# Side-chain swaps in a nanobody against a protein-tyrosine-phosphatase

The target is a protein-tyrosine-phosphatase from Betaproteobacteria.

Target sequence: MEKGKELKVCVVCTGNICRSPTGEAVLNKKAKQRGLQTLFSSSSAGTHAYHVGEMADTRSISAAENRGYDMTSIRAQKISETDFENFDIFLAMDFEHLKTLNKIKPASSSAEVLLFLEFSQKFSRQGVPDPYYGATDGFTTVLDMIEEGADTFLDQMYPARASM

Starting nanobody, numbered sequentially along the chain: QVQLVESGGGLVQPGRSLRLSCAASGYTGNPPLMAWYRQAPGKQRELVASILIRGLTAYADSVKGRFTISRDNGKNTVYLQMNSLKPEDTAVYYCNVNTGKYWGQGTQVTVSS

In silico complex, binder last:
Amino acid sequence: MEKGKELKVCVVCTGNICRSPTGEAVLNKKAKQRGLQTLFSSSSAGTHAYHVGEMADTRSISAAENRGYDMTSIRAQKISETDFENFDIFLAMDFEHLKTLNKIKPASSSAEVLLFLEFSQKFSRQGVPDPYYGATDGFTTVLDMIEEGADTFLDQMYPARASM
Amino acid sequence: QVQLVESGGGLVQPGRSLRLSCAASGYTGNPPLMAWYRQAPGKQRELVASILIRGLTAYADSVKGRFTISRDNGKNTVYLQMNSLKPEDTAVYYCNVNTGKYWGQGTQVTVSS
């Protein structure tokens, strides 16, 4: 990563209402806490348009809010081909999203495509599970995983700014 | 089974250069990340540089501008070009893939008059 250049990251799940907007909010807050607000930004998108224009799922918003993350301004959007020109890294919430991103990425794009938890030893080789149809504690579990993934990602990309 | 073999370490004078290489054999496909860590005596292992499959890199502040990481995805080999070496660069350098899952045995780099 070039010194002084902003790293632009897009977090991707299916509908962009549960997992990926949470990833966006957590990454942006943790980056700000590390003094990276001019060097890092994240957005989020879905692989499908089912929820375009909608706010995040209220259960995700509530779980994030309890830990100080604000997701209320995020609106669902669908990934487009131009996103592969605009973002440096795509973080896939699970293996299906990873497969889809690799399939649709243009050959001309140099964007990196990784799992959100790629650098986590705690959740090694895991995707973030979809909490949508599950019980409420599934949203807390997903948030725990997203916090771990965000910290390990930022530690890897900005080793001088690692959380301690 | 994955094996990592480092080479290129040695004893050099300050201001000189070394090039480390590490081949990852037995890996199916390309590792999403390849990295160099180092450990000086009495110190914790620290990340020196990393590179993602498409070439995006990250560096420790202590080596920025002096070290360059690169990879050859056809050979699953990662390189570290170390220029303007300083005595504080003296360490065992370890190759790593998959964020600490697979490690090489290490190669000693000693920078001394």
């Amino acid at each position: 990563m070039e010194k002084g250049k902003e790293l632009k990251v897009c977090v991707v799940c299916t509908g962009n209402i549960c997992r990926s907007p949470t990833g966006e909010a957590v990454l942006n807050k943790k980056a700000k806490q590390r003094g990276l607000q001019t060097l890092f930004s994240s957005s989020s998108a879905g692989t499908h348009a089912y929820h375009v224009g909608e706010m995040a799922d209220t259960r995700s918003i509530s779980a994030a809010e309890n830990r100080g993350y604000d997701m209320t301004s995020i609106r669902a959007q669908k990934i487009s081909e131009t996103d592969f020109e605009n973002f440096d890294i795509f973080l896939a919430m699970d293996f299906e999203h990873l497969k889809t991103l690799n399939k649709i990425k243009p050959a001309s794009s140099s964007a990196e495509v990784l799992l959100f938890l790629e650098f986590s030893q705690k959740f090694s080789r895991q995707g973030v599970p979809d909490p949508y149809y599950g019980a409420t504690d599934g949203f807390t579990t997903v948030l725990d995983m997203i916090e771990e993934g965000a910290d390990t990602f930022l530690d890897q990309m900005y080793p001088a700014r690692a959380s301690m | 089974q994955v094996q990592l073999v480092e080479s290129g370490g040695g004893l050099v004078q300050p201001g000189r250069s070394l090039r480390l290489s590490c081949a990852a054999s037995g890996y199916t496909g390309n590792p999403p990340l390849m990295a160099w860590y180092r450990q000086a005596p009495g110190k914790q292992r620290e990340l020196v540089a990393s590179i993602l499959i498409r070439g995006l890199t990250a560096y420790a502040d202590s080596v920025k501008g002096r070290f360059t990481i690169s990879r050859d995805n056809g050979k699953n080999t990662v390189y570290l070009q170390m220029n303007s070496l300083k005595p504080e660069d003296t360490a065992v350098y370890y190759c790593n893939v998959n964020t600490g899952k697979y490690w090489g045995q290490g190669t000693q780099v000693t920078v001394s008059s």

All structures and binding effects here are computational predictions, and none comes from an experimental measurement.

## L56I

The first candidate swaps L56 in CDR2 for isoleucine, and predicted binding is stronger. Both side chains rest against the target's I89 and E112, while a hydrogen bond from the binder's backbone to E112 drops out of this model. Isoleucine branches closer to the backbone and may fit this surface better, though the contacts alone do not explain the gain. L56I is kept, making this the working design.

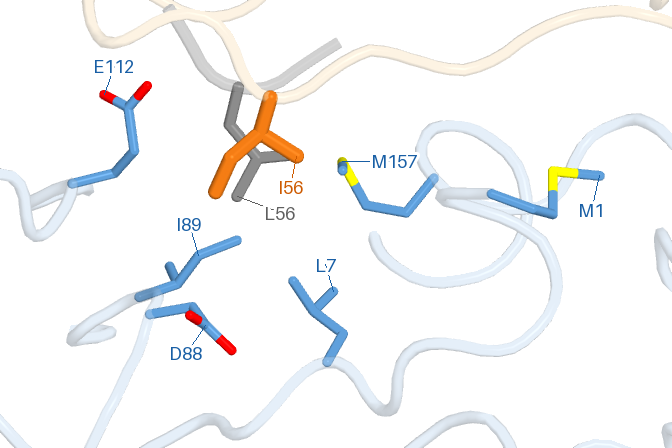
L56I near target L7, I89 and E112, with the old side chain gray, the new one orange and target residues blue. Dashes in these pictures mark polar contacts in a single prediction; some don't hold up in repeat predictions, and the text doesn't count them.

## P32L + R54G + Y59E

Combining P32L in CDR1 with R54G and Y59E in CDR2 gives a much poorer predicted binder. In the working design, P32 touches the target's E118, R54 lies along S110 and E112, and Y59 grazes P159. The candidate cannot be placed reliably on the target. Losing a rigid proline and gaining a flexible glycine could loosen both loops, but no single swap can be blamed.

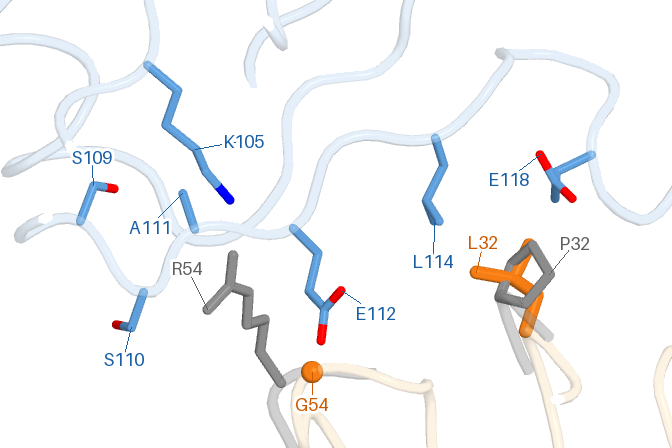
R54G and P32L, with target K105, S110, E112 and E118.

## R54Q + T99N + G100K

With R54Q in CDR2 and T99N and G100K in CDR3, the modelled interaction gets stronger. Arginine holds a positive charge close to the target's K105. Neutral glutamine removes that likely repulsion while preserving contact with S110 and E112 and the backbone hydrogen bond to E112.

In CDR3, T99 touches the target's F119 and bonds through its backbone to Q121. N99 stays against F119 and instead hydrogen-bonds to that residue's backbone. K100 reaches Q121, whereas glycine has no lasting contact. Any of these changes could contribute, and all three enter the working design.

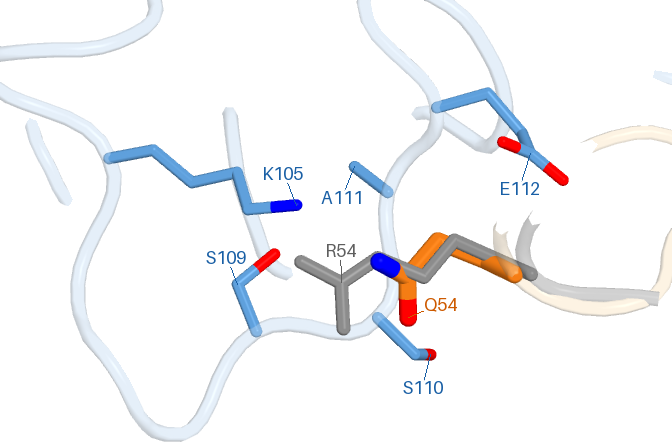
R54Q beside target K105, S110 and E112.

## L33F

L33F in CDR1 leaves predicted binding about the same. Leucine touches the target's F119 and Q156, while phenylalanine meets only F119. An aromatic neighbor may suit F119 well enough to offset the lost contact, but there is no net benefit, and L33 stays.

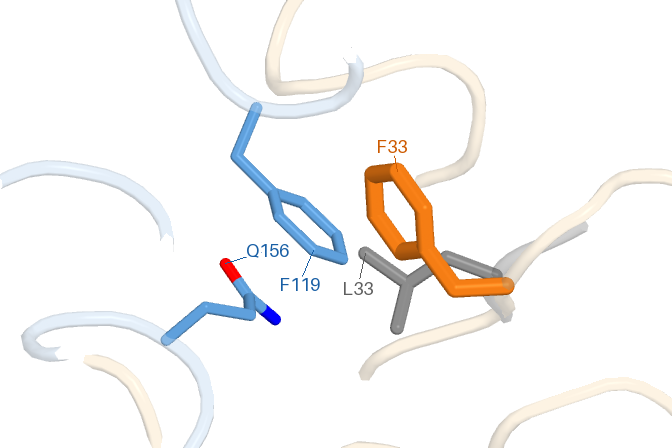
L33F with target F119 and Q156.

## N99R

N99R in CDR3 is predicted to weaken binding sharply. Like asparagine, arginine touches the target's F119 and hydrogen-bonds to its backbone. However, the nanobody shifts: its A58 gains contact with target P159, and its I56 loses a hydrophobic contact with target L7. The long, charged side chain may be hard to accommodate without disturbing CDR2's fit. N99 is retained.

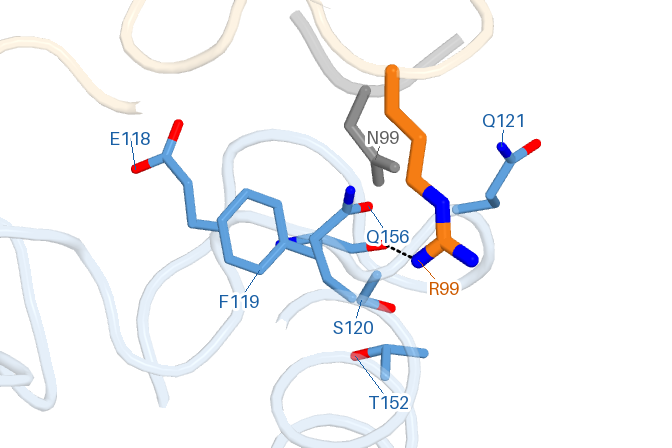
N99R near target E118, F119 and Q121.

## L52S + Y59S + N99Q

This candidate pairs L52S and Y59S in CDR2 with N99Q in CDR3, and predicted binding is far weaker. No dependable bound arrangement emerges. In the working design, L52 lies against the target's E112, L114 and M157, a partly hydrophobic surface that small, polar serine would cover poorly. That is a plausible cause, although the swaps also alter the binder's light touch on P159 and its hydrogen-bonding partner for F119.

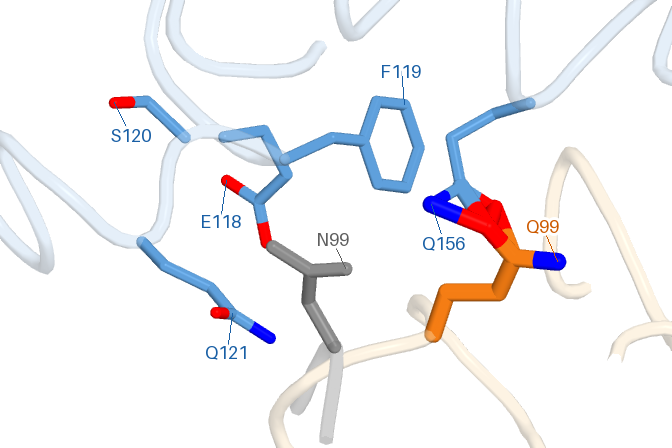
N99Q near target F119, S120 and Q121.

## L52N + A58F + N99T

L52N and A58F in CDR2, together with N99T in CDR3, make the modelled interaction much weaker. The nanobody's position becomes uncertain, so its new contacts cannot be read. Asparagine replaces a hydrophobic side chain facing the target's L114 and M157, and phenylalanine adds bulk where alanine already touches M157. Either could matter, as could restoring threonine beside target F119.

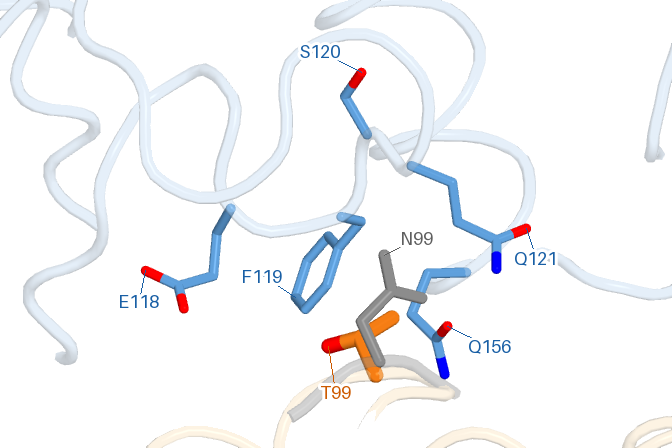
N99T laid onto the earlier design's pose, with target F119 and Q121.

## I56H + A58F + N99W

Introducing I56H and A58F in CDR2 and N99W in CDR3 yields a far poorer predicted binder. H56 hydrogen-bonds to the target's E112 and still touches D88, but gives up isoleucine's contacts with L7 and I89. F58 reaches L7 as well as M157, and W99 leaves F119 for D155 and Q156.

The whole binder shifts. Its L33 picks up target M157 and its L52 trades L114 for I89, while its S50 loses a hydrogen bond to Q156 and its K100 leaves Q121. The added rings seem to make new contacts at the expense of the existing fit.

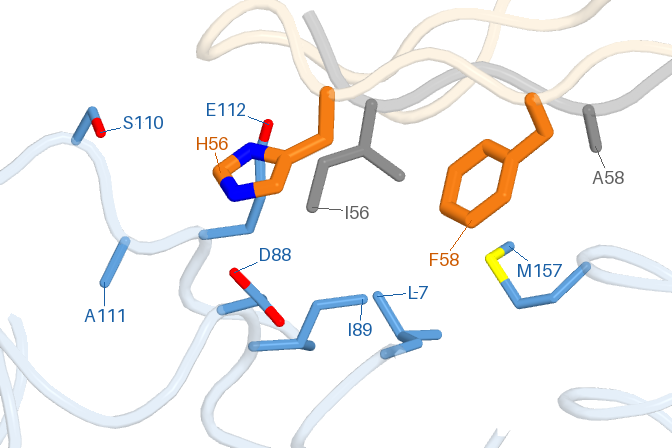
I56H and A58F among target L7, I89, E112 and M157.

## I53R

After I53R in CDR2, predicted binding is essentially unchanged. Either residue hydrogen-bonds to the target's E112 through its own backbone, which probably explains why such different side chains are tolerated. Arginine forms no salt bridge with that glutamate, and a new contact between binder A58 and target P159 brings no clear advantage. The working design keeps I53.

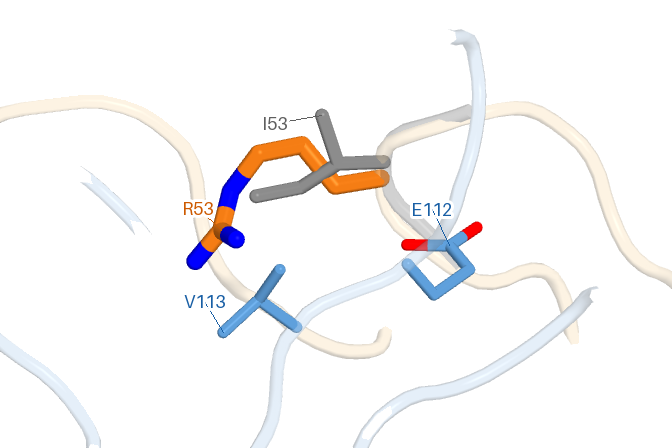
I53R beside target E112 and V113.

## Q54V

The CDR2 swap Q54V is predicted to weaken binding greatly. Glutamine lies along the target's S110 and E112, with its backbone bonded to E112, but the valine candidate has no reliable placement. A short, branched, nonpolar side chain may suit neither this polar surface nor the loop's shape. Since valine is also neutral, avoiding a positive charge here is evidently not enough.

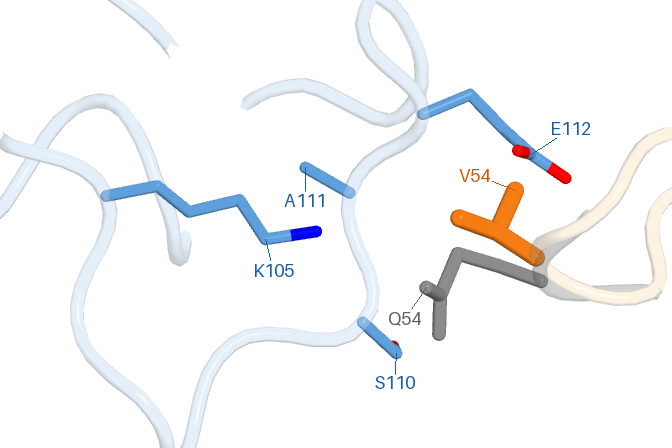
Q54V laid onto the earlier design's pose, with target K105, S110 and E112.

## L52Y + I56T + K100L

With L52Y and I56T in CDR2 and K100L in CDR3, predicted binding is much weaker. The model finds no trustworthy complex. Tyrosine may crowd leucine's place by the target's L114 and M157, while threonine keeps isoleucine's branching but offers L7 and I89 less hydrophobic surface. Leucine also replaces the lysine beside polar target Q121. These effects cannot be separated.

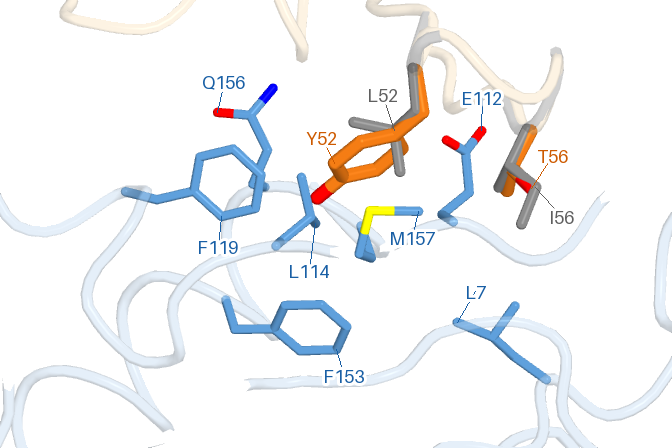
L52Y and I56T laid onto the earlier design's pose, with target L7, E112, L114 and M157.

## K101S

K101S in CDR3 produces a better predicted binder. Lysine sits near the target's positively charged R125, whereas serine makes no persistent target contact, so the gain plausibly comes from relieving repulsion.

The neighboring contacts also change. Binder N98 gains a hydrogen bond to the backbone of target E118, and the backbone of binder K100 bonds to Q121, while N99 lets go of F119. A residue can thus help without touching the target itself. K101S joins the working design.

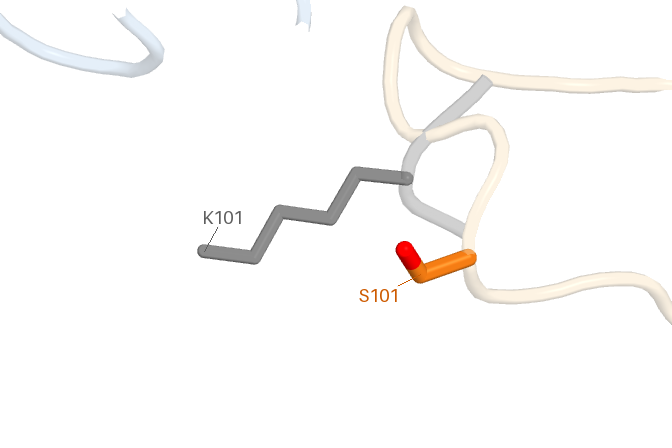
K101S with the old binder laid onto the new pose and no target residue close enough to be drawn.

## I56L

I56L restores the original CDR2 leucine, and the modelled interaction gets weaker. Leucine retains contact with the target's I89 and E112, including the backbone hydrogen bond, but misses L7 and D88. A new backbone bond from binder N98 to target Q121 does not compensate. This agrees with the first candidate and suggests that isoleucine's shape covers the patch better. I56 stays.

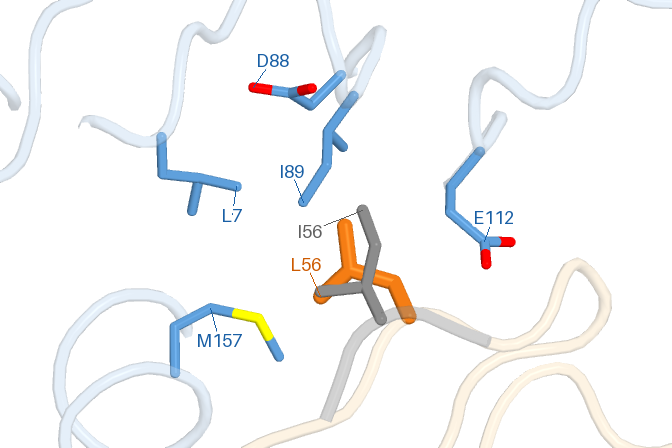
I56L with target L7, D88, I89 and E112.

## Y59W

Y59W in CDR2 makes little difference to predicted binding. Tyrosine only brushes the target's P159, and tryptophan is similarly peripheral, skimming M1 and P159. Meanwhile, the binder's framework residue D61 loses contact with target A160. The larger ring appears to find little to bury against, and Y59 remains.

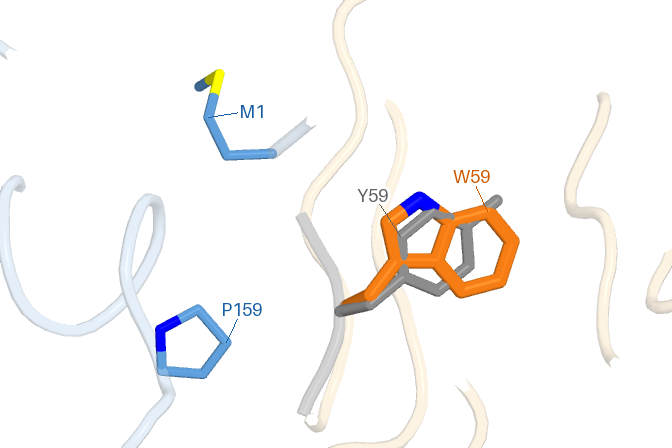
Y59W near target M1 and P159.

## P32Y + Q54N + I56L

Together, P32Y in CDR1 and Q54N and I56L in CDR2 are predicted to weaken binding severely. No convincing docked arrangement remains. I56L is already unfavorable alone, and the larger loss suggests that the other swaps add to the cost. Tyrosine replaces the compact proline against the target's E118, while asparagine shortens the side chain along S110 and E112.

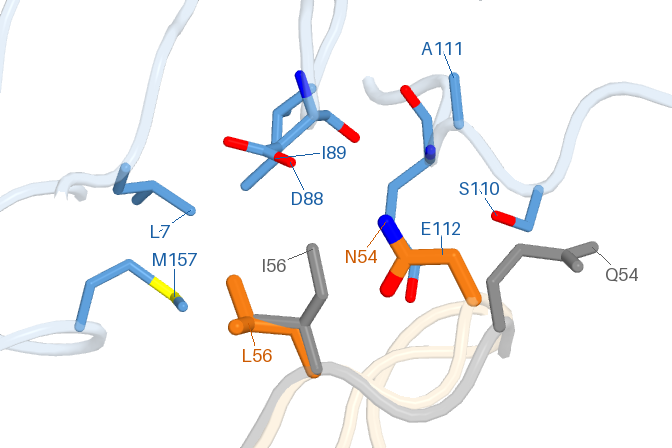
Q54N and I56L laid onto the earlier design's pose, with target L7, I89, S110 and E112.

## P32A + L33F + N99Q

For P32A and L33F in CDR1 plus N99Q in CDR3, predicted binding is weaker. A32 still touches the target's E118, and F33 again keeps F119 but loses Q156. Where N99 only grazes Q121, Q99 lies against F119 and Q121, hydrogen-bonds to the backbone of E118 and bonds through its own backbone to Q121.

However, binder N98 loses its bond to E118, and the K100 side chain leaves Q121. Glutamine may simply be taking over its neighbors' contacts, though the CDR1 swaps could also account for the decline.

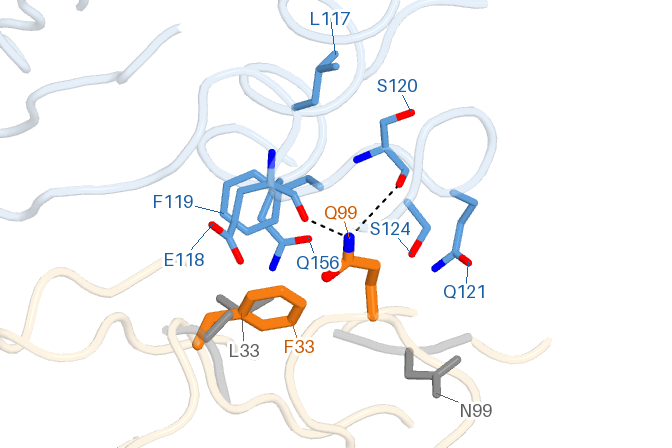
N99Q and L33F with target E118, F119, Q121 and Q156.

## Q54E + I56L + N99G

The combination of Q54E and I56L in CDR2 with N99G in CDR3 is a much poorer predicted binder. E54 preserves glutamine's contacts and adds a salt bridge to the target's K105, while L56 again misses L7 and D88. G99 bonds through its backbone to target Q121, which asparagine only skims.

Elsewhere, binder Y37 replaces S50 as the hydrogen-bond partner of target Q156. Binder N98 loses its bond to E118, and K100 exchanges its bond to Q121 for bonds to S124 and the backbone of S120. The salt bridge does not rescue this combination, although Q54E alone remains untested.

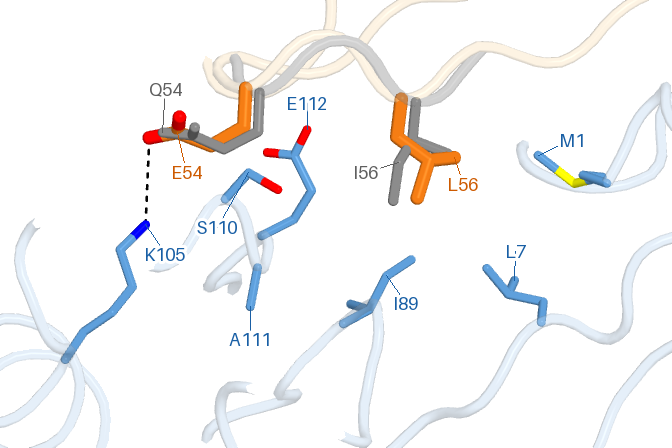
I56L and Q54E with target L7, I89, K105 and E112.

## The resulting design and what the target favors

The best design overall carries R54Q + L56I + T99N + G100K + K101S. Its predicted binding is far stronger than that of the starting nanobody, and its interface is modelled with confidence.

Final sequence: QVQLVESGGGLVQPGRSLRLSCAASGYTGNPPLMAWYRQAPGKQRELVASILIQGITAYADSVKGRFTISRDNGKNTVYLQMNSLKPEDTAVYYCNVNNKSYWGQGTQVTVSS

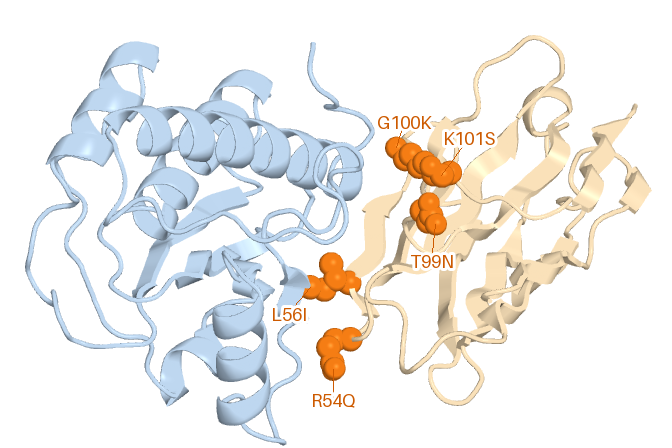
The final complex, with the target pale blue, the binder pale orange and side chains that differ from the start as orange spheres.

The predictions favor a CDR2 whose backbone, from I53 to I56, hydrogen-bonds to the target's E112. Isoleucine is preferred at binder position 56, covering target L7 and I89. Neutral, polar glutamine suits position 54, along target S110 and E112. Leucine at 52 and alanine at 58 both meet target M157, and are best retained, although their replacements appear only in combinations.

Around that core, binder P32 and L33 rest against target E118, F119 and Q156, S50 bonds to Q156, and framework L47 and D61 touch P159 and A160. In CDR3, the favored arrangement has polar N98 bonding to the target's E118 backbone, K100 against Q121, and a small, uncharged residue at 101.

The predictions argue against valine at binder position 54, arginine at 99 and lysine at 101 near target R125. Larger side chains at 33, 53 and 59 bring no clear gain, and new contacts are best avoided when they displace the existing fit of CDR2 and CDR3.